# A nanobody against an Xcc1710-like domain, mutation by mutation

The surface covered by this nanobody lay across the strands, flanking helices and connecting loops of an Xcc1710-like domain-containing protein from a Gammaproteobacteria bacterium. Much of it was nonpolar, with charged side chains and exposed backbone set among the hydrophobic groups.

Target sequence: MKETYNSLIESVGSGKIQYQGKWYEESLIIGIDKIIYPWKHPGVADLEVSDFESAFEGNTEVILLGTGRKQVFPDTHLVTKILKRGVGIEVMDSKSACRTFNLLVSEYRRPLAMLMLE

Starting nanobody: QVQLVESGGGLVQPGGSLRLSCAASGRNNRYFSTNWVRQPPGKGLEWVSGITAILATKTYADSVEGRFTIIRDNDKKMVYLQMTSLKTEDTAVYYCAKGVIAGGGVAIAYEGQGTQVTVSS

Folding the sequences together gives this model.
Amino acid sequence: MKETYNSLIESVGSGKIQYQGKWYEESLIIGIDKIIYPWKHPGVADLEVSDFESAFEGNTEVILLGTGRKQVFPDTHLVTKILKRGVGIEVMDSKSACRTFNLLVSEYRRPLAMLMLE
Amino acid sequence: QVQLVESGGGLVQPGGSLRLSCAASGRNNRYFSTNWVRQPPGKGLEWVSGITAILATKTYADSVEGRFTIIRDNDKKMVYLQMTSLKTEDTAVYYCAKGVIAGGGVAIAYEGQGTQVTVSS
């Protein structure tokens, strides 16, 4: 029997989020059944397909790339490679990514929130 | 893995209307943003309109804003482009594409074979 998580991101503050009763103050990745903390990443312009490997290892349906305080679009070649792997991707500010993660979890979907904090 | 089939093109007079349809299939296709792009005769691809996968945010090129409407029907797995007040400069092959707005333009991963729209007297 697969373990089911209904956990939602509980709070979003300046440079931090609360999830499953804990505060996180560095960039992180939150999936249905995984947390990667801290998430070491380059700036958005320097992201590579290898930075998204956690999305390809499971049943992730869509990546929510939260790029911090403002939406910052990654390079088109990177996004094309990710889409070709069969996983959706939506780019937004990190606060919006948290809210969208909660929406999709509430709909029993499989989002992966990749959250840049600051 | 994602397949797209466009339909609804045709010959129409200036000032007329057409509705283009895009049928999508394949795994996770609903999580890809849908865009309409067009290729006028002898010219390169031009982005027309898009709708994001989750939030359904609609965007339009300046040249079509106010005349074209992008519509998504998740139950039928269809995206439409409702075109009104058509002009001769709208003549093009219209492609439905799955992609995401990214730095430097739209990242297109899948597109269909296109449907011809001809606006002519």

Residues are numbered sequentially along each chain, without an antibody scheme. At the start, the binder's first loop lay over target E61, V62, L83 and G86 to G88. Its second loop reached target E90, T100 and L104, and its third ran along the target helix bearing T76, V79 and L83. All structures and outcomes were computed rather than measured, with each effect judged by comparing predicted interfaces.

## Step 1: F32->H and G99->V

In the variant with F32->H and G99->V, the binder's predicted hold on the target was far weaker than at the start. Binder F32 had rested against target L83, G86, V87 and G88, while binder G99 grazed the same leucine. The variant could not be placed reliably. A more polar ring, added bulk beside the leucine, or both may have been responsible.

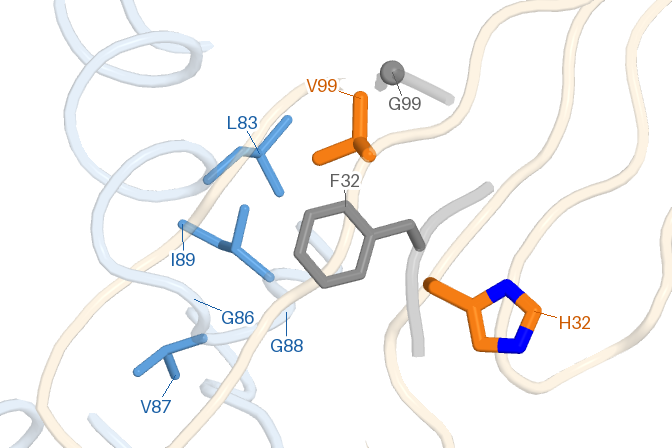
F32->H and G99->V laid onto the earlier pose, with old side chains in gray, new ones in orange, and target L83 and G86 to I89 in blue. In every panel, a dashed line is a polar contact in that particular model; the description keeps to bonds found in a majority of the models.

## Step 2: N28->R

With N28->R, the binder's predicted affinity fell. The asparagine had formed a hydrogen bond to the backbone of target G86. Arginine carries its polar groups much farther out and probably could not reproduce that bond, although the new pose was too uncertain to tell.

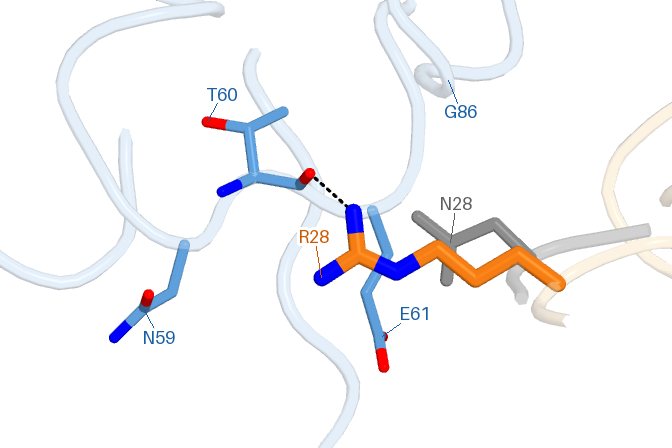
N28->R beside target N59, T60, E61 and G86.

## Step 3: N28->R and G99->M

When N28->R and G99->M were made together, the nanobody was predicted to bind far worse, and no dependable pose emerged. The loss exceeded that from the arginine alone, suggesting that methionine did not fit where glycine had just brushed target L83.

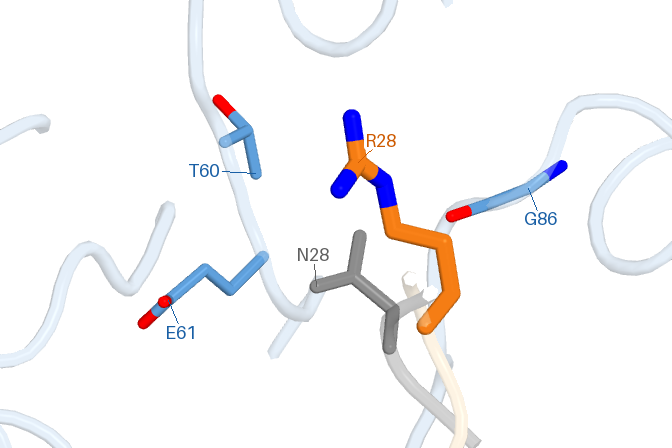
N28->R laid onto the earlier pose, near target T60, E61 and G86.

## Step 4: N28->R and F32->H

Swapping in N28->R and F32->H left a weaker predicted binder, with an unsettled position on the target. Both original residues had met target G86, one by hydrogen bonding and the other by packing, so the pair may have loosened the first loop's attachment there.

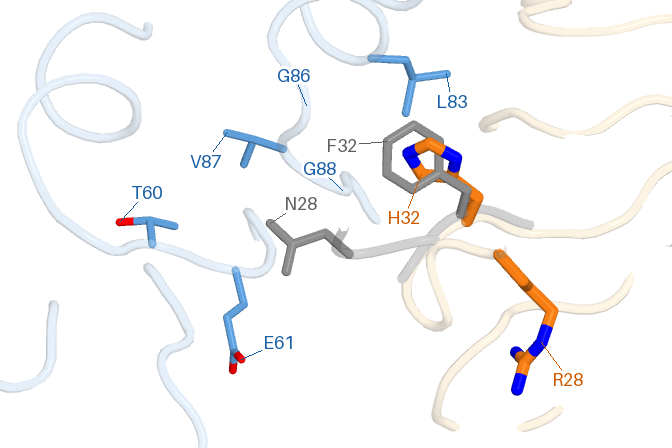
N28->R and F32->H with target E61, L83 and G86 to G88.

## Step 5: F32->H and A102->Y

According to the prediction, the variant with F32->H and A102->Y bound worse than the best design so far. Besides altering the ring against target L83, it put a large phenol where a methyl group had met target T76. Crowding was plausible, but no reliable pose was available to show it.

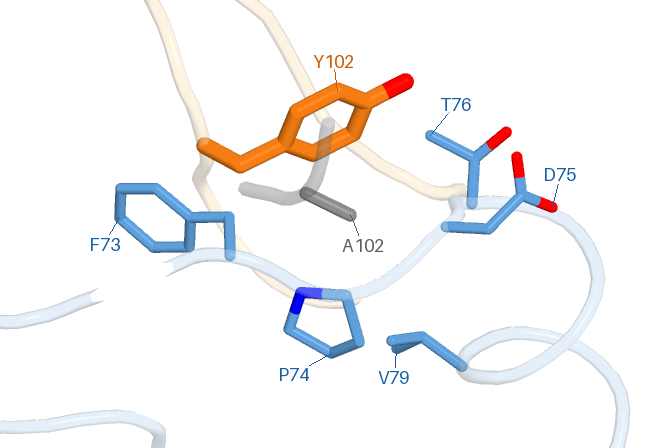
A102->Y laid onto the earlier pose, beside target F73 to T76 and V79.

## Step 6: V106->G

The computed effect of V106->G on binding was strongly detrimental. The valine had only skimmed target T76, and the variant had no clear pose, so contacts did not explain the loss. Glycine may have made the third loop too flexible to hold its shape.

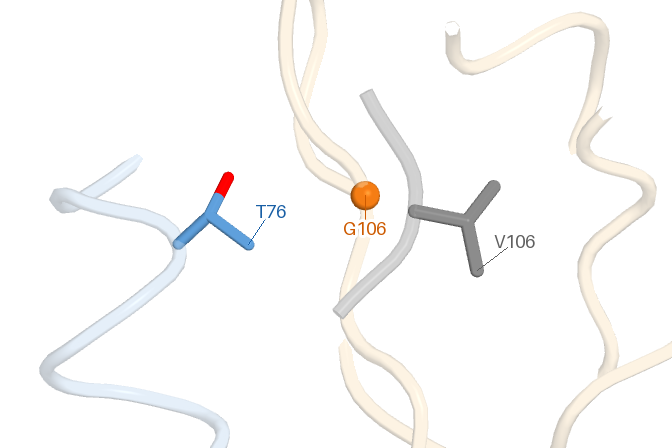
V106->G near target T76.

## Step 7: F32->N

In the F32->N variant, the modelled hold on the target was weaker and the pose uncertain. A small polar amide was probably a poor substitute for the broad nonpolar ring that had covered target L83 and G86 to G88. The starting sequence remained the best design so far.

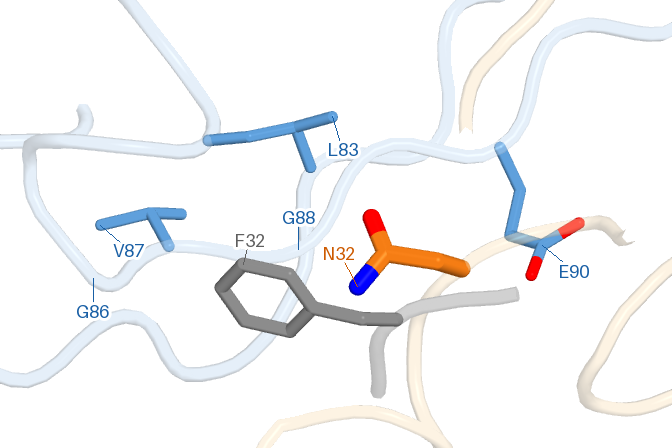
F32->N among target L83, G86 to G88 and E90.

## Step 8: A56->G and I108->T

Once the binder carried A56->G and I108->T, its predicted affinity rose greatly, and both mutations were kept. Binder position 56 had no consistent target contact before or after. Position 108, previously just within reach of target T80, now formed a backbone hydrogen bond to it.

Binder N28, V100 and A109 gained packing against target E61, F73 and K84, respectively, while binder A53 lost its bond to target E90 and binder I54 left target V62. This suggested a small resettling of the interface, which could not be credited to either mutation alone.

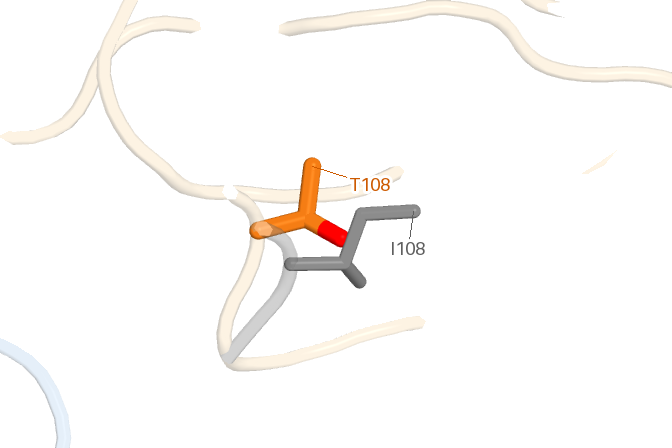
I108->T, with no target residue near enough to be drawn.

## Step 9: F32->I and G99->E

When F32->I and G99->E were made, predicted binding was far worse than for the step 8 design, and no trustworthy pose remained. Isoleucine is nonpolar but lacks the flat face that had met target L83, V87 and G88. Glutamate brought bulk and charge to a position beside that leucine. Either could have spoiled the fit.

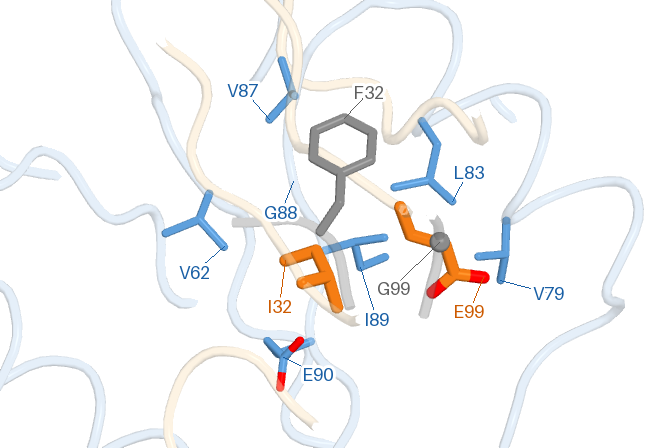
F32->I and G99->E laid onto the earlier pose, with target V62, V79, L83 and V87 to E90.

## Step 10: G105->Q and T108->L

Swapping in G105->Q and T108->L gave a stronger predicted binder, which became the best design so far. Glutamine lay against target F73, which glycine had scarcely reached. Leucine preserved the hydrogen bond to target T80, as a bond made through the backbone needs no threonine hydroxyl. Binder A102 also gained contact with target V91, and binder Y110 with target K84. The broader packing probably accounted for the pair's benefit.

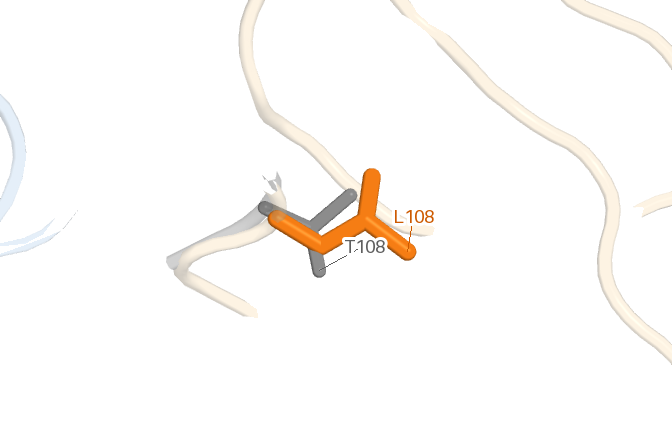
T108->L, with no target residue close enough to appear.

## Step 11: N28->V

The N28->V variant was predicted to bind far worse than the best design so far. Asparagine had leaned on target E61 and bonded to the backbone of target G86, whereas valine, with no polar side-chain group, held neither. Binder Y31 also lost its hydrogen bond to target E61, and binder V100 its packing on target L83. The amide thus appeared to steady contacts beyond its own.

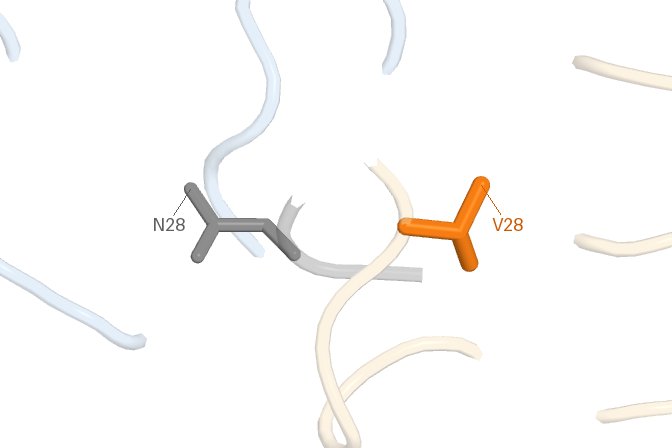
N28->V, with the old binder laid onto the new pose and no target residue near enough to draw.

## Step 12: Q105->E and A109->V

The predicted effect of Q105->E with A109->V was strongly unfavorable. Glutamate still met target F73. Valine kept the alanine's packing on target L83 and K84 and added T80, but lost the backbone hydrogen bond to K84. Although binder I54 gained contacts, binder F32, A102 and A107 parted from target V87, V91 and T76, respectively. The valine may have wedged the loop off the helix, or the new charge may have been costly beside an aromatic ring.

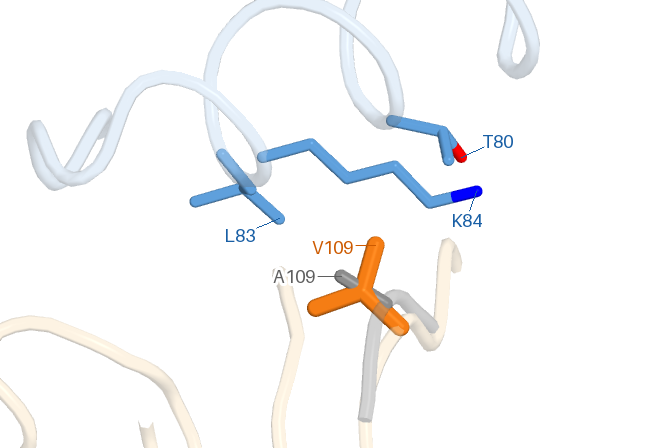
A109->V against target T80, L83 and K84.

## Step 13: N28->T and I54->V

In the variant with N28->T and I54->V, the computed hold was far weaker. Valine retained the isoleucine's contacts with target E90, T100 and L104, but threonine lost the asparagine's with target E61 and G86. Binder A53 regained its bond to target E90, while binder F32 slipped from target V87. The contacts pointed toward position 28, where polarity alone seemed insufficient, though the mutations were not separated.

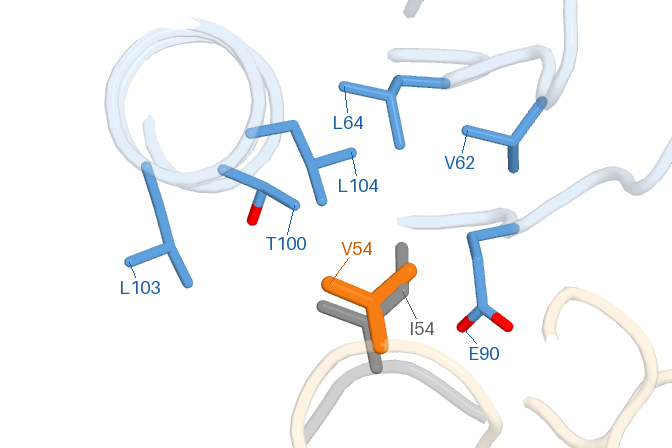
I54->V among target V62, L64, E90, T100, L103 and L104.

## Step 14: F32->M and Y110->Q

With F32->M and Y110->Q in the binder, expected affinity fell steeply. Methionine reached target L83 but no longer V87 or G88, and glutamine gave up the tyrosine's contact with target K84. Two backbone bonds to target E90 appeared, but binder N28 lost its packing on target E61 and binder A109 its bond to target K84. Flexible chains may have been poor replacements for one or both rings.

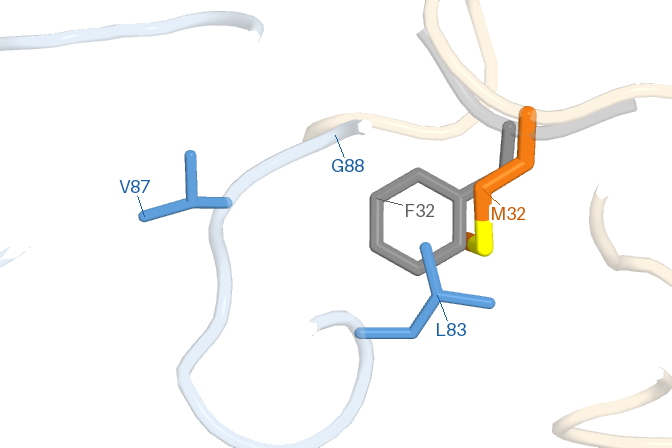
F32->M beside target L83, V87 and G88.

## Step 15: G99->R and Y110->W

When G99->R and Y110->W were made, the nanobody was predicted to bind far worse, and in a different pose. Where glycine had grazed target L83, arginine instead bonded to the backbone of target A45 and formed a salt bridge with target D46. Tryptophan found no lasting partner to replace target K84. The arginine may simply have had no room in the original arrangement.

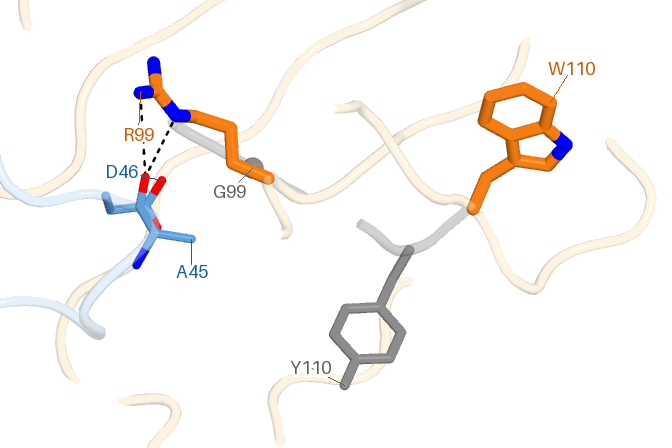
G99->R and Y110->W near target A45 and D46, with the old binder laid onto the new pose.

## Step 16: G99->R and Y110->H

Swapping in G99->R and Y110->H left a far weaker predicted binder, again in an altered pose. Arginine bonded to target A45 and paired with both D46 and E48, while histidine lost the tyrosine's packing on target K84. Even these salt bridges apparently could not repay the loss of the earlier fit.

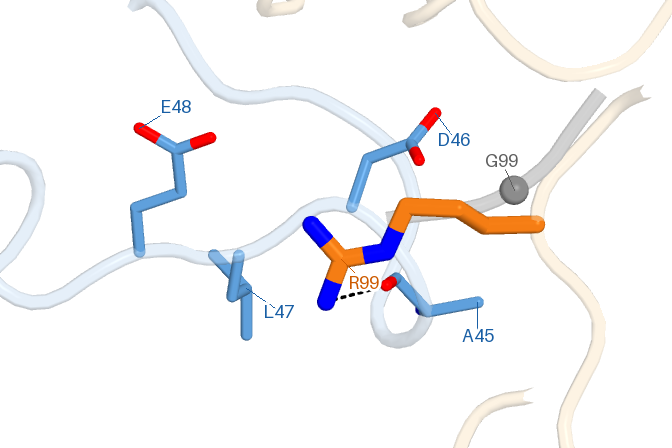
G99->R near target A45 to E48, with the old binder laid onto the new pose.

## Step 17: A53->R

According to the prediction, the A53->R variant bound far worse than the best design so far. Alanine had lightly touched target E90, so a positive charge might have seemed complementary, yet the variant had no convincing pose. Space for a long side chain was perhaps lacking.

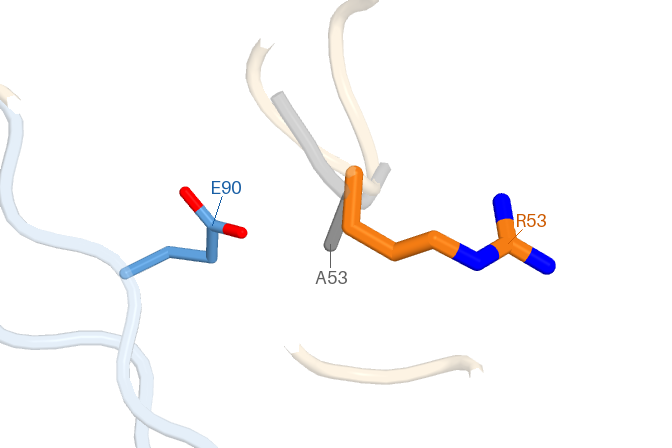
A53->R beside target E90.

## Step 18: N28->I and Y31->F

The modelled effect of N28->I with Y31->F was detrimental. Isoleucine lost the asparagine's contacts with target E61 and G86. Phenylalanine, lacking a hydroxyl, gave up the hydrogen bond to target E61 but extended its packing to target L104 and R109. Binder N29 bonded to the backbone of target E61 and binder F32 reached target G86, while the third loop shed contacts. These gains may explain why the loss was milder than with N28->V.

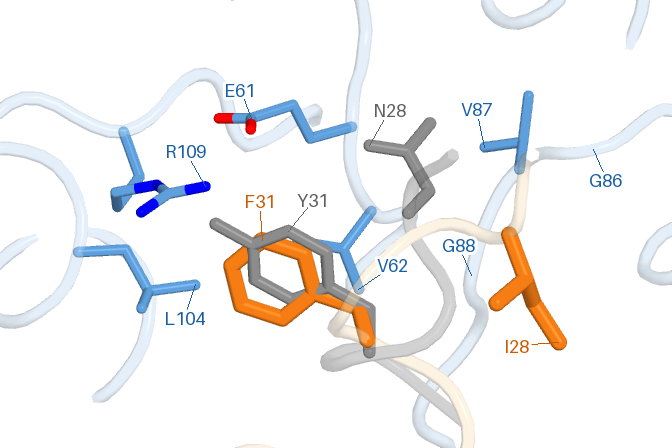
N28->I and Y31->F with target E61, V62, G86 to G88, L104 and R109.

## Step 19: V100->A

In the V100->A variant, the predicted hold was stronger, and the mutation was kept. Valine had pressed against target F73, V79, L83 and I89, which alanine only brushed, and binder A109 lost its backbone bond to target K84. These losses did not explain the gain. The smaller residue may have relieved crowding beneath the third loop.

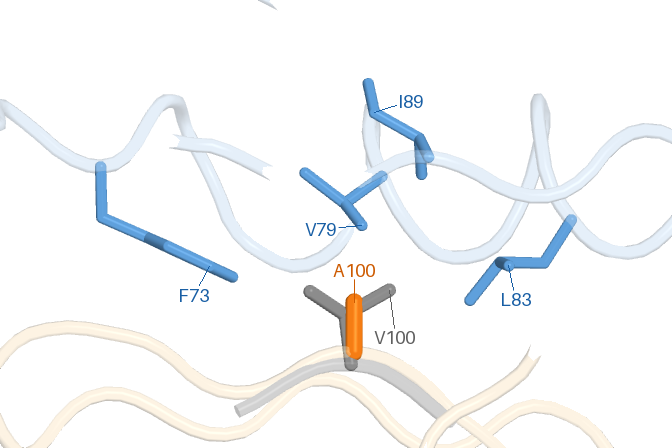
V100->A among target F73, V79, L83 and I89.

## The design with A56->G, V100->A, G105->Q and I108->L

The best design overall combined the mutations retained in steps 8, 10 and 19, and was predicted to bind far better than the start, in a confidently modelled complex.

Final nanobody: QVQLVESGGGLVQPGGSLRLSCAASGRNNRYFSTNWVRQPPGKGLEWVSGITAILGTKTYADSVEGRFTIIRDNDKKMVYLQMTSLKTEDTAVYYCAKGAIAGGQVALAYEGQGTQVTVSS

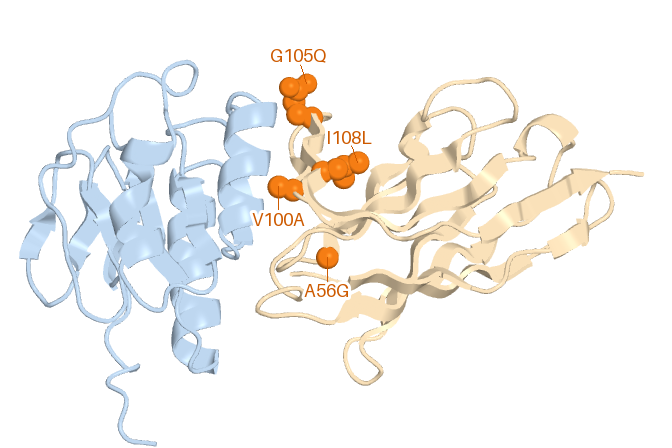
The final complex, with the target in pale blue, the binder in pale orange and side chains that differ from the start as orange spheres.

## What this target wants from a binder

In the binder's first loop, the predictions favored asparagine at 28 for bonding to the backbone of target G86, and phenylalanine at 32 for covering target L83, V87 and G88. Binder Y31 added a hydrogen bond to target E61. In the second loop, a small A53 bonded through its backbone to target E90, beside a nonpolar I54 that met target V62, T100 and L104. Neither Y31 nor I54 was varied alone.

In the third loop, the predictions favored glycine at 99, alanine at 100 and valine at 106. The best design also kept alanines at 102, 107 and 109 against the target, with binder Q105 on target F73, the backbone of binder L108 bonded to target T80, and binder Y110 on target K84. These choices were not individually tested.

The predictions argued against bulk at binder position 99, arginine at 53, glycine at 106, and every tested replacement of N28 or F32. On the whole they favored small side chains where the two proteins came closest, with rings and hydrogen bonds precisely placed around them.